Substitutions in a nanobody designed against a HicB-like antitoxin protein

The target was a HicB-like antitoxin domain-containing protein from the Microgenomates group, or possibly one domain of it: MRDMQTRVLDYRIIIEPEKQGKKTVYNAYCPTLGVADWGNSVEAVLKSIKDGIELAIESLVEDGKEVPVDNLKKGIVTTAQVKAPAGAKLTFA

The starting binder was this nanobody: EVQLVESGGGLVQPGGSLRLSCAASGFTFRFYSMSWVRQAPGKGLEWVATINHNGANTDYVDSVKGRFTISRDNAKKSLYLQMNSLRAEDTAVYYCAAKPSISLGEPEPKTYRGQGTLVTVSS

The two are predicted to dock like this:
């Protein structure tokens, strides 16, 4: 890869709090690269998952593989309301 | 072949210190979050401490905070647990465990656990 082609890439990150007794741990996941991390605050986990993403990219480049990239500028994130059948057992993610 | 080999356990007096090591091979160590878990005689497994893939974040069960320090050396593919101010209730078999942080889209990435090292804290 040519050095003049340095780019800043965007990746979506999903962060979910998890209660562990009286503490909250923040679990982070980058689906595009399959990178997971955790931290004691949103700021801490964002900082560390960024390092994990960079390491994943370096590994792909070293192996001669294409780097998957999120296309956030062309995507739409939305919700849809759907009807559930009566009596459906529901579990909340 | 994946191996996690714990060492450094032994018999120590209350108030003493031990340093546990876990040597990893057969997988990309720097892609994994690492933990120490322990099992006291006749008890279930208890999580002790966790460290993320680059060592920037650590967490501990309350009973060991301030006494135990988890660390890792990715160049040596090694995980450590420095245990200070040991108490009788710390007596257990200590296991190192690995959970993937970086899977690169691999479905069902595996977790691993070693065979354990015995720590006995007794007068």
């Amino acid at each position: 890869m040519r050095d003049m082609q340095t780019r800043v890439l965007d990746y979506r990150i999903i962060i979910e709090p998890e209660k562990q007794g009286k503490k909250t741990v923040y679990n982070a996941y980058c689906p595009t690269l399959g990178v997971a991390d955790w931290g004691n605050s949103v700021e801490a986990v964002l900082k560390s998952i960024k390092d994990g993403i960079e390491l994943a990219i370096e590994s792909l480049v070293e192996d001669g593989k294409e780097v998957p990239v999120d296309n956030l500028k062309k995507g739409i994130v939305t919700t849809a309301q759907v009807k559930a059948p009566a009596g459906a057992k529901l579990t909340f993610a | 072949e994946v191996q996690l080999v714990e060492s450094g356990g032994g018999l120590v007096q209350p108030g003493g210190s031990l340093r546990l090591s876990c040597a990893a091979s057969g997988f990309t160590f720097r892609f994994y979050s690492m933990s120490w878990v322990r099992q006291a005689p006749g008890k279930g497994l208890e999580w002790v401490a966790t460290i993320n893939h680059n060592g920037a974040n650590t967490d501990y069960v309350d009973s060991v905070k301030g006494r135990f320090t988890i660390s890792r050396d990715n160049a040596k593919k090694s995980l450590y647990l420095q245990m200070n101010s040991l108490r009788a209730e710390d007596t257990a078999v200590y296991y190192c465990a690995a959970k993937p942080s970086i899977s690169l889209g691999e479905p069902e990435p595996k977790t691993y656990r070693g065979q354990g090292t015995l720590v006995t804290v007794s007068s």

Let us look at the site. On the target, a strand ran from G34 through V35, A36, D37 and W38 to G39, flanked by loop residues L33 and N40. Helical residues A44, S48, D51, G52, L55, A56, S59 and L60 added a mixed polar and hydrophobic surface, and strand residues Q20, K23 and V25 completed the site.

Every structure here was predicted, and every change in binding came from a computational model scoring those structures, with nothing measured. Numbering is sequential along each chain and follows no antibody scheme. Each variant was built on, and compared with, the best design so far, which we will call the current lead. At the outset that was the starting nanobody, which the model could not place on the target with confidence.

1. S101L, in the binder's CDR3 loop, was inferior by the score. A small hydroxyl side chain gave way to a larger hydrophobic one, but neither version had a reliable position on the target, so contacts could not explain the result. The starting design remained the current lead.

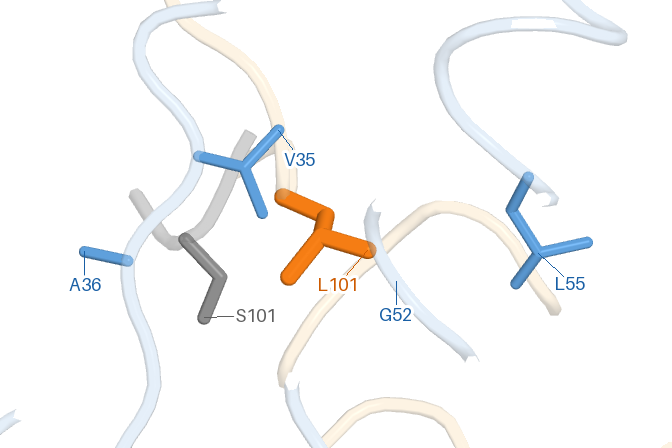
S101L is shown with the old side chain in gray, the new one in orange, and target residues V35, A36, G52 and L55 in blue. These views use one predicted model apiece and draw its polar contacts as dashes; the text follows the consensus of the predictions, so the two can differ.

2. With T50Y/I102M/G105L, predicted affinity fell. This put an aromatic ring into CDR2 and, in CDR3, a flexible methionine and a leucine where glycine had been. The binding mode stayed uncertain, and we cannot assign the loss to any one substitution.

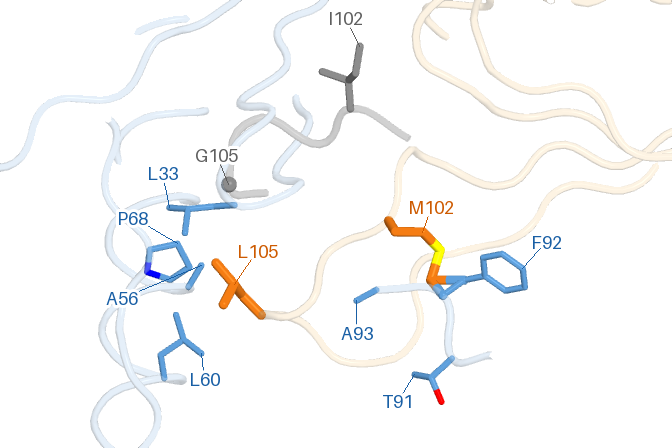
I102M/G105L is shown with target residues including L33, A56, L60 and P68, the old binder laid onto the new pose.

3. S33V/N57V/S101V was less likely to bind, by the model. Each of the three CDRs traded a polar residue for valine, giving up side-chain hydrogen bonding for hydrophobic surface. Such a trade generally pays only if the new surface is buried, and no dependable complex emerged to show whether it was.

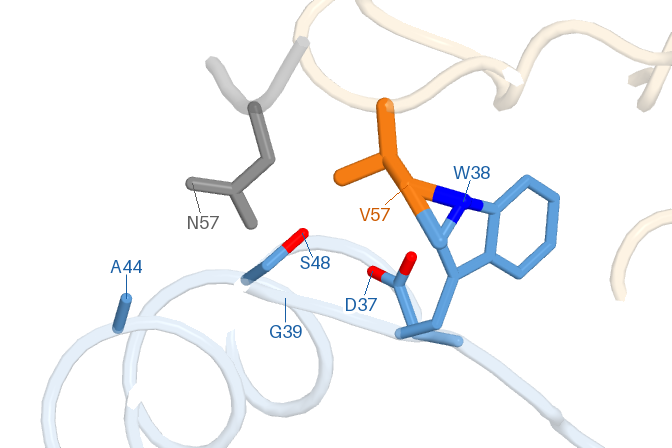
N57V appears with target residues D37, W38, G39, A44 and S48.

4. T58G left predicted affinity about where it was. Removing this CDR2 side chain should have loosened the backbone, but the nanobody's placement was unresolved both before and after. The substitution was not kept.

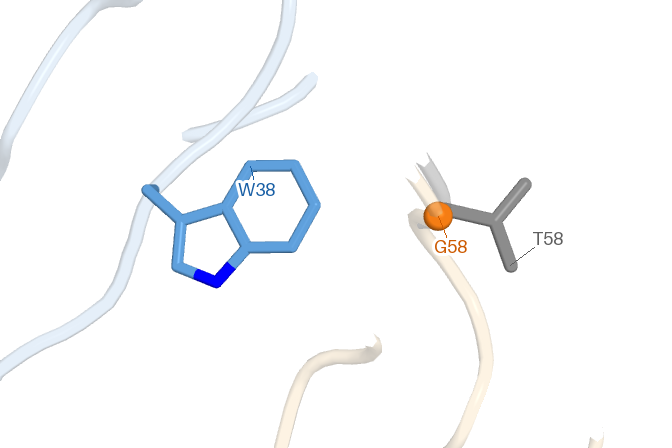
T58G is drawn with the target's W38.

5. Predicted affinity decreased with F31L. The CDR1 position stayed hydrophobic while losing its flat aromatic ring. The ring may have offered a better packing surface, though without a trustworthy pose that is only a guess.

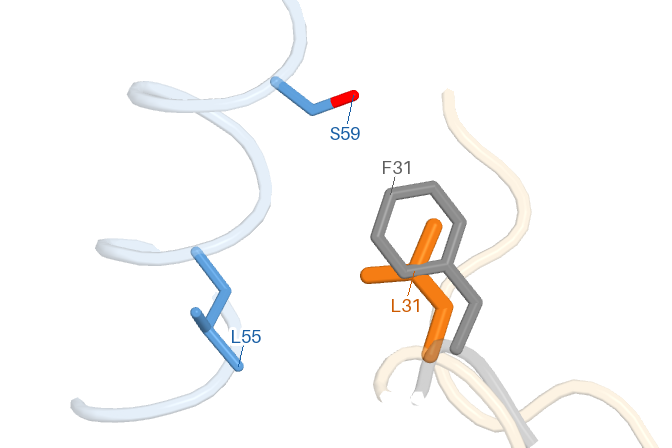
F31L is shown alongside target residues L55 and S59.

6. N57R/D59S/I102W scored as inferior to the current lead. CDR2 gained a positive charge and lost a negative one, while CDR3 took on a bulky indole. The model still found no convincing arrangement, and the effects of charge and size could not be separated.

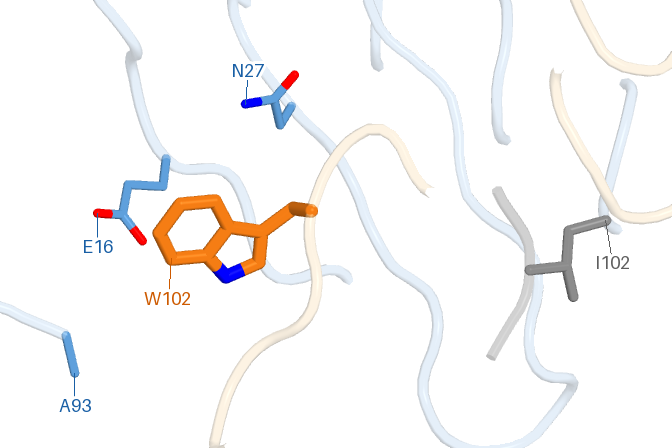
I102W appears with target residues E16, N27 and A93, the old binder superimposed on the new pose.

7. For N54L/I102A, predicted affinity fell. Leucine removed a hydrogen-bonding amide from CDR2, and alanine trimmed a hydrophobic side chain in CDR3. Either could have mattered, but there were no reliable contacts to consult.

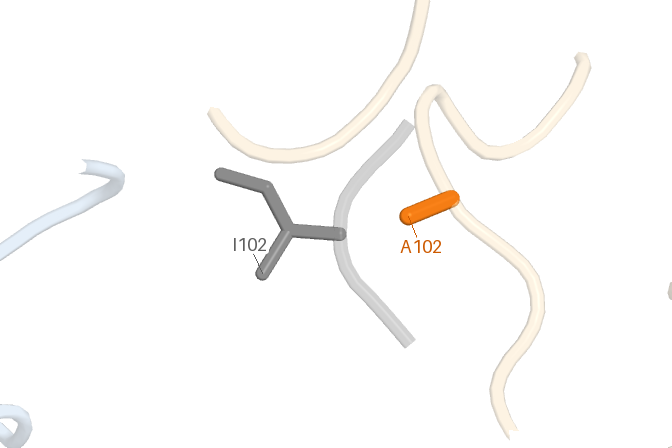
I102A is shown with the old binder laid onto the new pose and no target residue near enough to draw.

8. T58L was roughly level with the current lead by the score, and its docking remained uncertain. With glycine and leucine both making little difference, the side chain at binder position 58 seemed unimportant in this background. Threonine stayed.

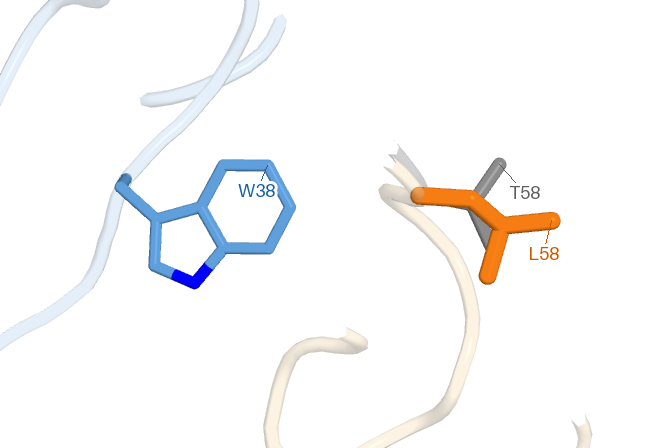
T58L is drawn with target residue W38.

9. N57H/I102Y made the nanobody less likely to bind, by the model. Both substitutions introduced rings with polar groups, but the pair produced no settled interface that could explain the decline. The starting design was still the current lead.

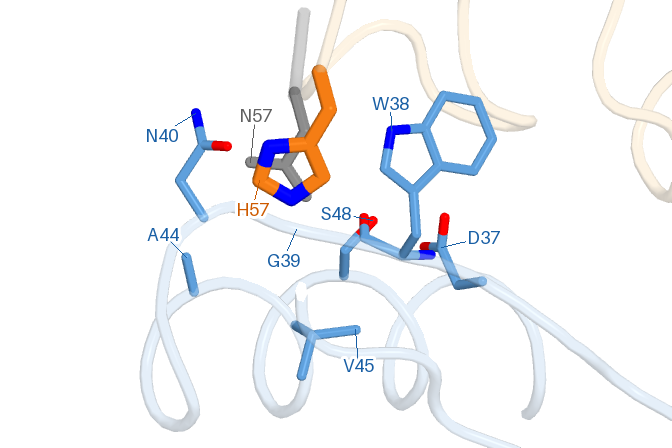
N57H is shown with target residues D37 through N40, A44, V45 and S48.

10. With H53L/S101L/S103T, predicted affinity rose. Now the model placed the nanobody confidently, and we can read its contacts. In CDR3, L101 formed a backbone-to-backbone hydrogen bond with target A36 and packed against A36 and D37. Binder T103 hydrogen bonded to the backbone of target G34, including through its own backbone. That pattern suggests CDR3 was pairing with the target strand much as neighboring strands do in a sheet. In CDR2, L53 only grazed target A36, D37 and G52. Recall that S101L alone had been unfavorable, so the gain apparently needed at least one of its companions. All three were carried forward.

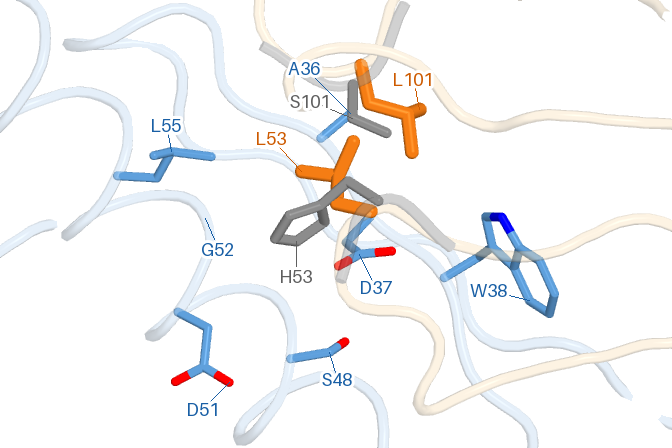
S101L and H53L appear with target residues including A36, D37, W38, G52 and L55.

11. Predicted affinity fell sharply with T50Y/N52I. In the current lead, binder T50 rested against target W38, while binder N52 hydrogen bonded to D37 and packed against D37 and W38. After the substitutions, the model lost confidence in the pose altogether. Isoleucine could not supply the amide's hydrogen bond, and tyrosine may have crowded the tryptophan, but neither explanation was tested alone.

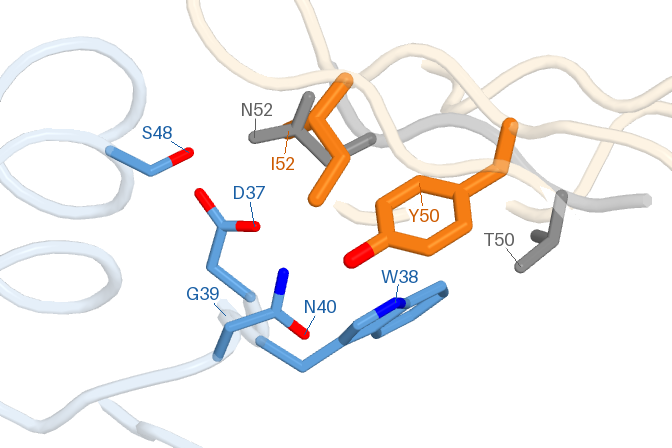
T50Y/N52I is shown with target residues D37, W38, G39, N40 and S48.

12. G105P was inferior by the score. The CDR3 glycine had only brushed target L33 and G34, whereas proline packed against helical A56, S59 and L60. Binder I102 and L104 also gained packing, on target A56 and L33 respectively. However, L104 lost its backbone hydrogen bonds to L33 and G34, and binder R30 lost a salt bridge to target E62. Proline's rigid ring probably pulled the loop away from its strand pairing, at a cost the extra packing did not repay. Glycine was retained.

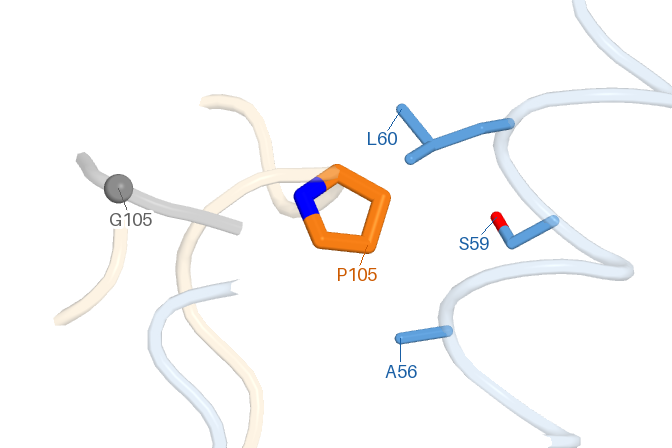
G105P appears with target residues A56, S59 and L60, the old binder laid onto the new pose.

13. S33T/T111E increased predicted affinity and became the current lead. In CDR1, threonine kept the hydrogen bond that serine had made to target W38, while binder position 111 made no stable contact before or after. The surrounding network shifted. Binder N52 gained hydrogen bonds to target S48 and the W38 backbone, and binder N57 moved its hydrogen bond from the backbone of W38 to that of N40. Binder R30 gave up its salt bridge to target E62, and binder L104 its backbone bond to target L33. Threonine's extra methyl may have helped seat CDR2, though a contribution from the glutamate cannot be excluded.

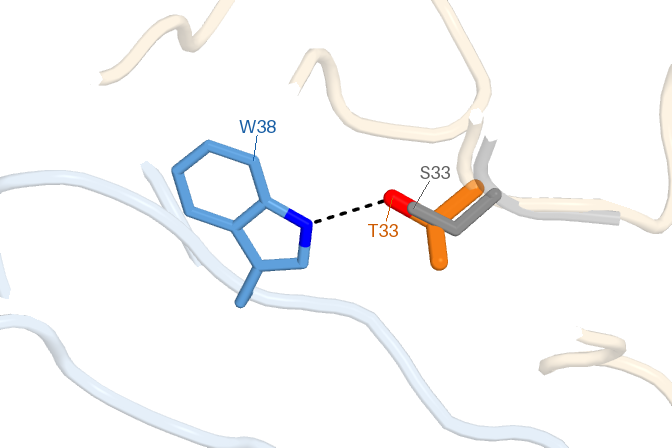
S33T is shown with the target's W38.

14. G105P, made on this new background, decreased predicted affinity by a large margin. Proline again exchanged glycine's glancing contacts for packing on target A56, S59 and L60. Binder L104 shifted onto target L33 and P68, losing both its backbone bond to G34 and its packing on A56. In both backgrounds, then, added hydrophobic contact seemed a poor substitute for backbone pairing.

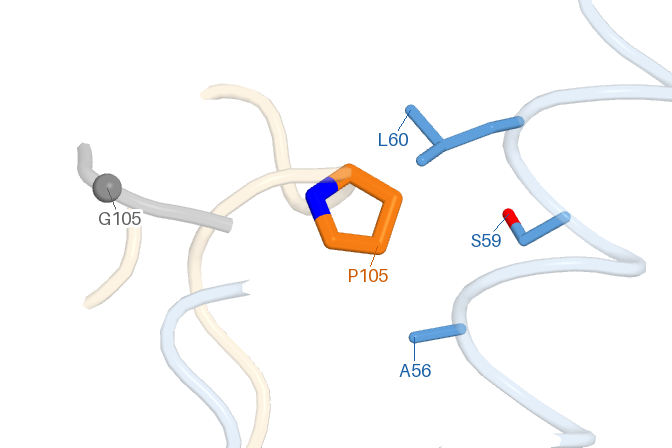
G105P is drawn with target residues A56, S59 and L60, the old binder overlaid on the new pose.

15. Y32F/L53H was far less likely to bind, by the model. Binder Y32, in CDR1, had made no persistent contact with the target. L53, however, packed against target D37 in the current lead and hydrogen bonded to it through the binder's backbone. The variant could no longer be placed reliably. Those contacts pointed toward position 53, although a double substitution could not establish that.

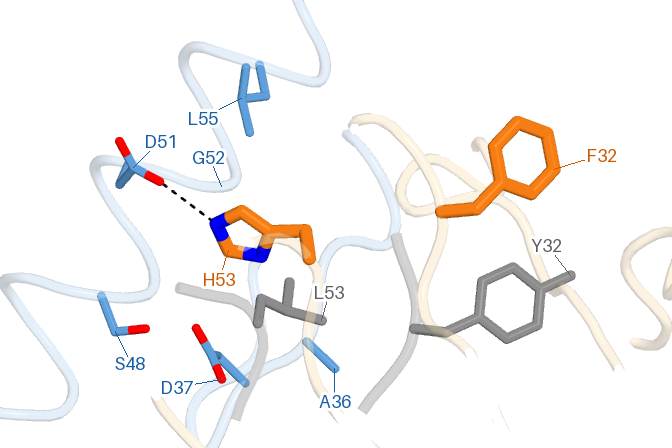
Y32F/L53H appears with target residues A36, D37, S48, D51, G52 and L55.

16. With L53H alone, predicted affinity fell steeply. Restoring the original histidine was enough to lose the well-defined pose, without any change at binder position 32. Histidine can make the same backbone hydrogen bond as leucine, so the likely difficulty was fitting its polar, rigid ring beside target D37. Notice that a residue with modest contacts could still be decisive. Leucine stayed.

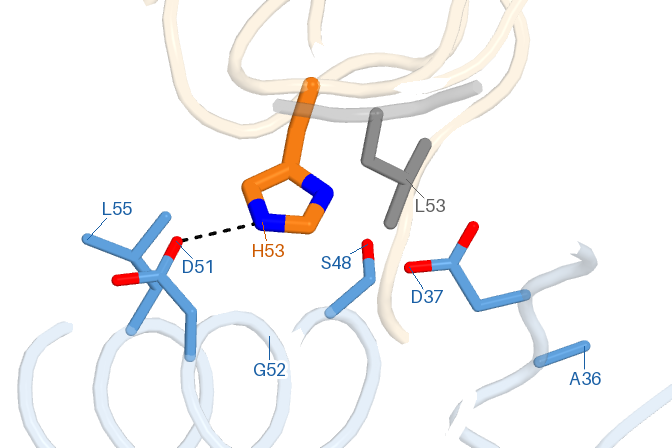
L53H is shown with target residues A36, D37, S48, D51, G52 and L55.

17. E106D was superior by the score and was carried forward. This shortened a CDR3 side chain by one methylene while keeping its negative charge. Neither residue held a steady contact with the target, so the contacts did not explain the gain. An effect on the loop's preferred shape is one possibility.

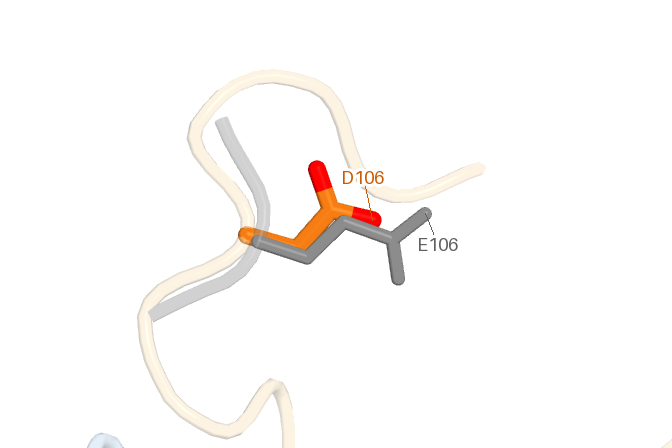
E106D is shown with no target residue close enough to draw.

18. Predicted affinity rose with P100Q, which became the current lead. Neither proline nor glutamine engaged the target consistently, but over in CDR2, D59 gained packing against target K23. The benefit was presumably indirect. Removing proline's constraint just before binder L101 may have let CDR3 lie more comfortably along the target strand.

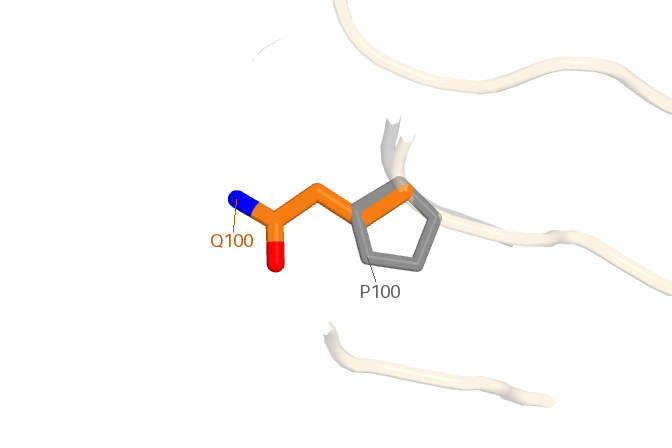
P100Q appears without target residues, none being near enough to draw.

19. L101S decreased predicted affinity and was not kept. Serine preserved both the backbone hydrogen bond and the packing with target A36, but binder T33 lost its hydrogen bond to target W38. Leucine's bulk may therefore have supported the neighboring interface. Since S101L had been unfavorable in the starting design, that benefit apparently depended on other substitutions, plausibly including H53L.

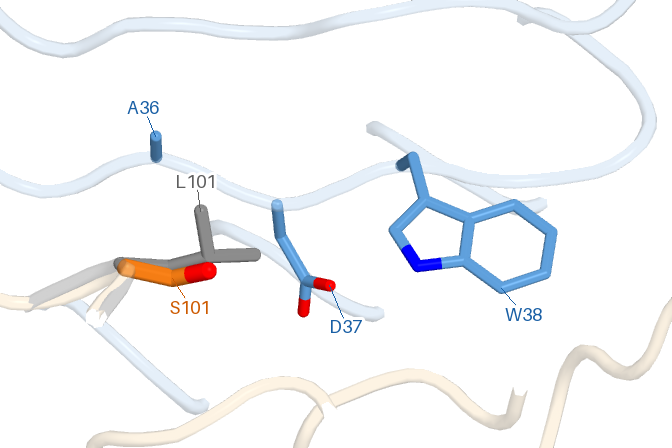
L101S is drawn with target residues A36, D37 and W38.

The best design overall was variant 18, carrying S33T/H53L/P100Q/S101L/S103T/E106D/T111E. It was far superior to the start by the score, and its interface was predicted with confidence.

Its sequence was: EVQLVESGGGLVQPGGSLRLSCAASGFTFRFYTMSWVRQAPGKGLEWVATINLNGANTDYVDSVKGRFTISRDNAKKSLYLQMNSLRAEDTAVYYCAAKQLITLGDPEPKEYRGQGTLVTVSS

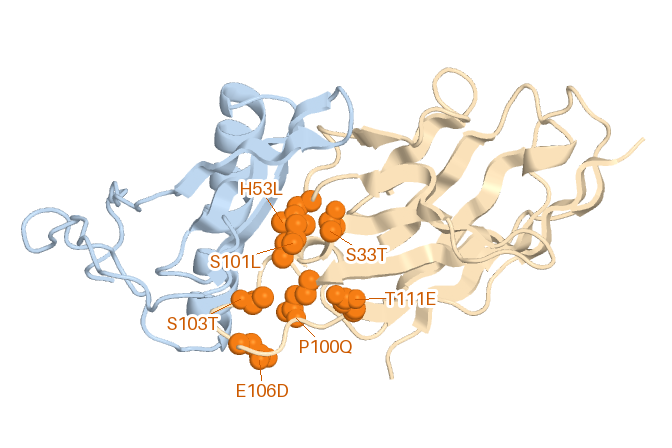
The whole final complex is shown with the target in pale blue, the binder in pale orange, and side chains that differ from the start as orange spheres.

So what does this target want from a binder? The predictions favored a CDR3 that paired with the target strand, with the backbone of L101 bonding to target A36 and those of T103 and L104 to target G34. Hydrophobic side chains accompanied that pairing, with binder I102 against target V35 and G52, and L104 against A56. Leucine at binder position 53 had the strongest individual support, and leucine was preferred to serine at 101 once the pose was established.

Around target W38, the favored design used compact, polar side chains. Binder T33 hydrogen bonded to the tryptophan and T50 packed against it, while asparagines 52, 54 and 57 formed a network with target D37, S48, D51 and the backbones of W38 and N40. At the margins, binder D59 made a salt bridge with target K23, and binder R30 and F31 covered target L55, though most of these residues were never tested singly. Glutamine at binder position 100 and aspartate at 106 were favored without steady contacts of their own.

The predictions argued against histidine at binder position 53, against the T50Y/N52I pair beside target D37 and W38, and against proline at binder position 105, where new packing on the helix came at the expense of backbone hydrogen bonding to the strand.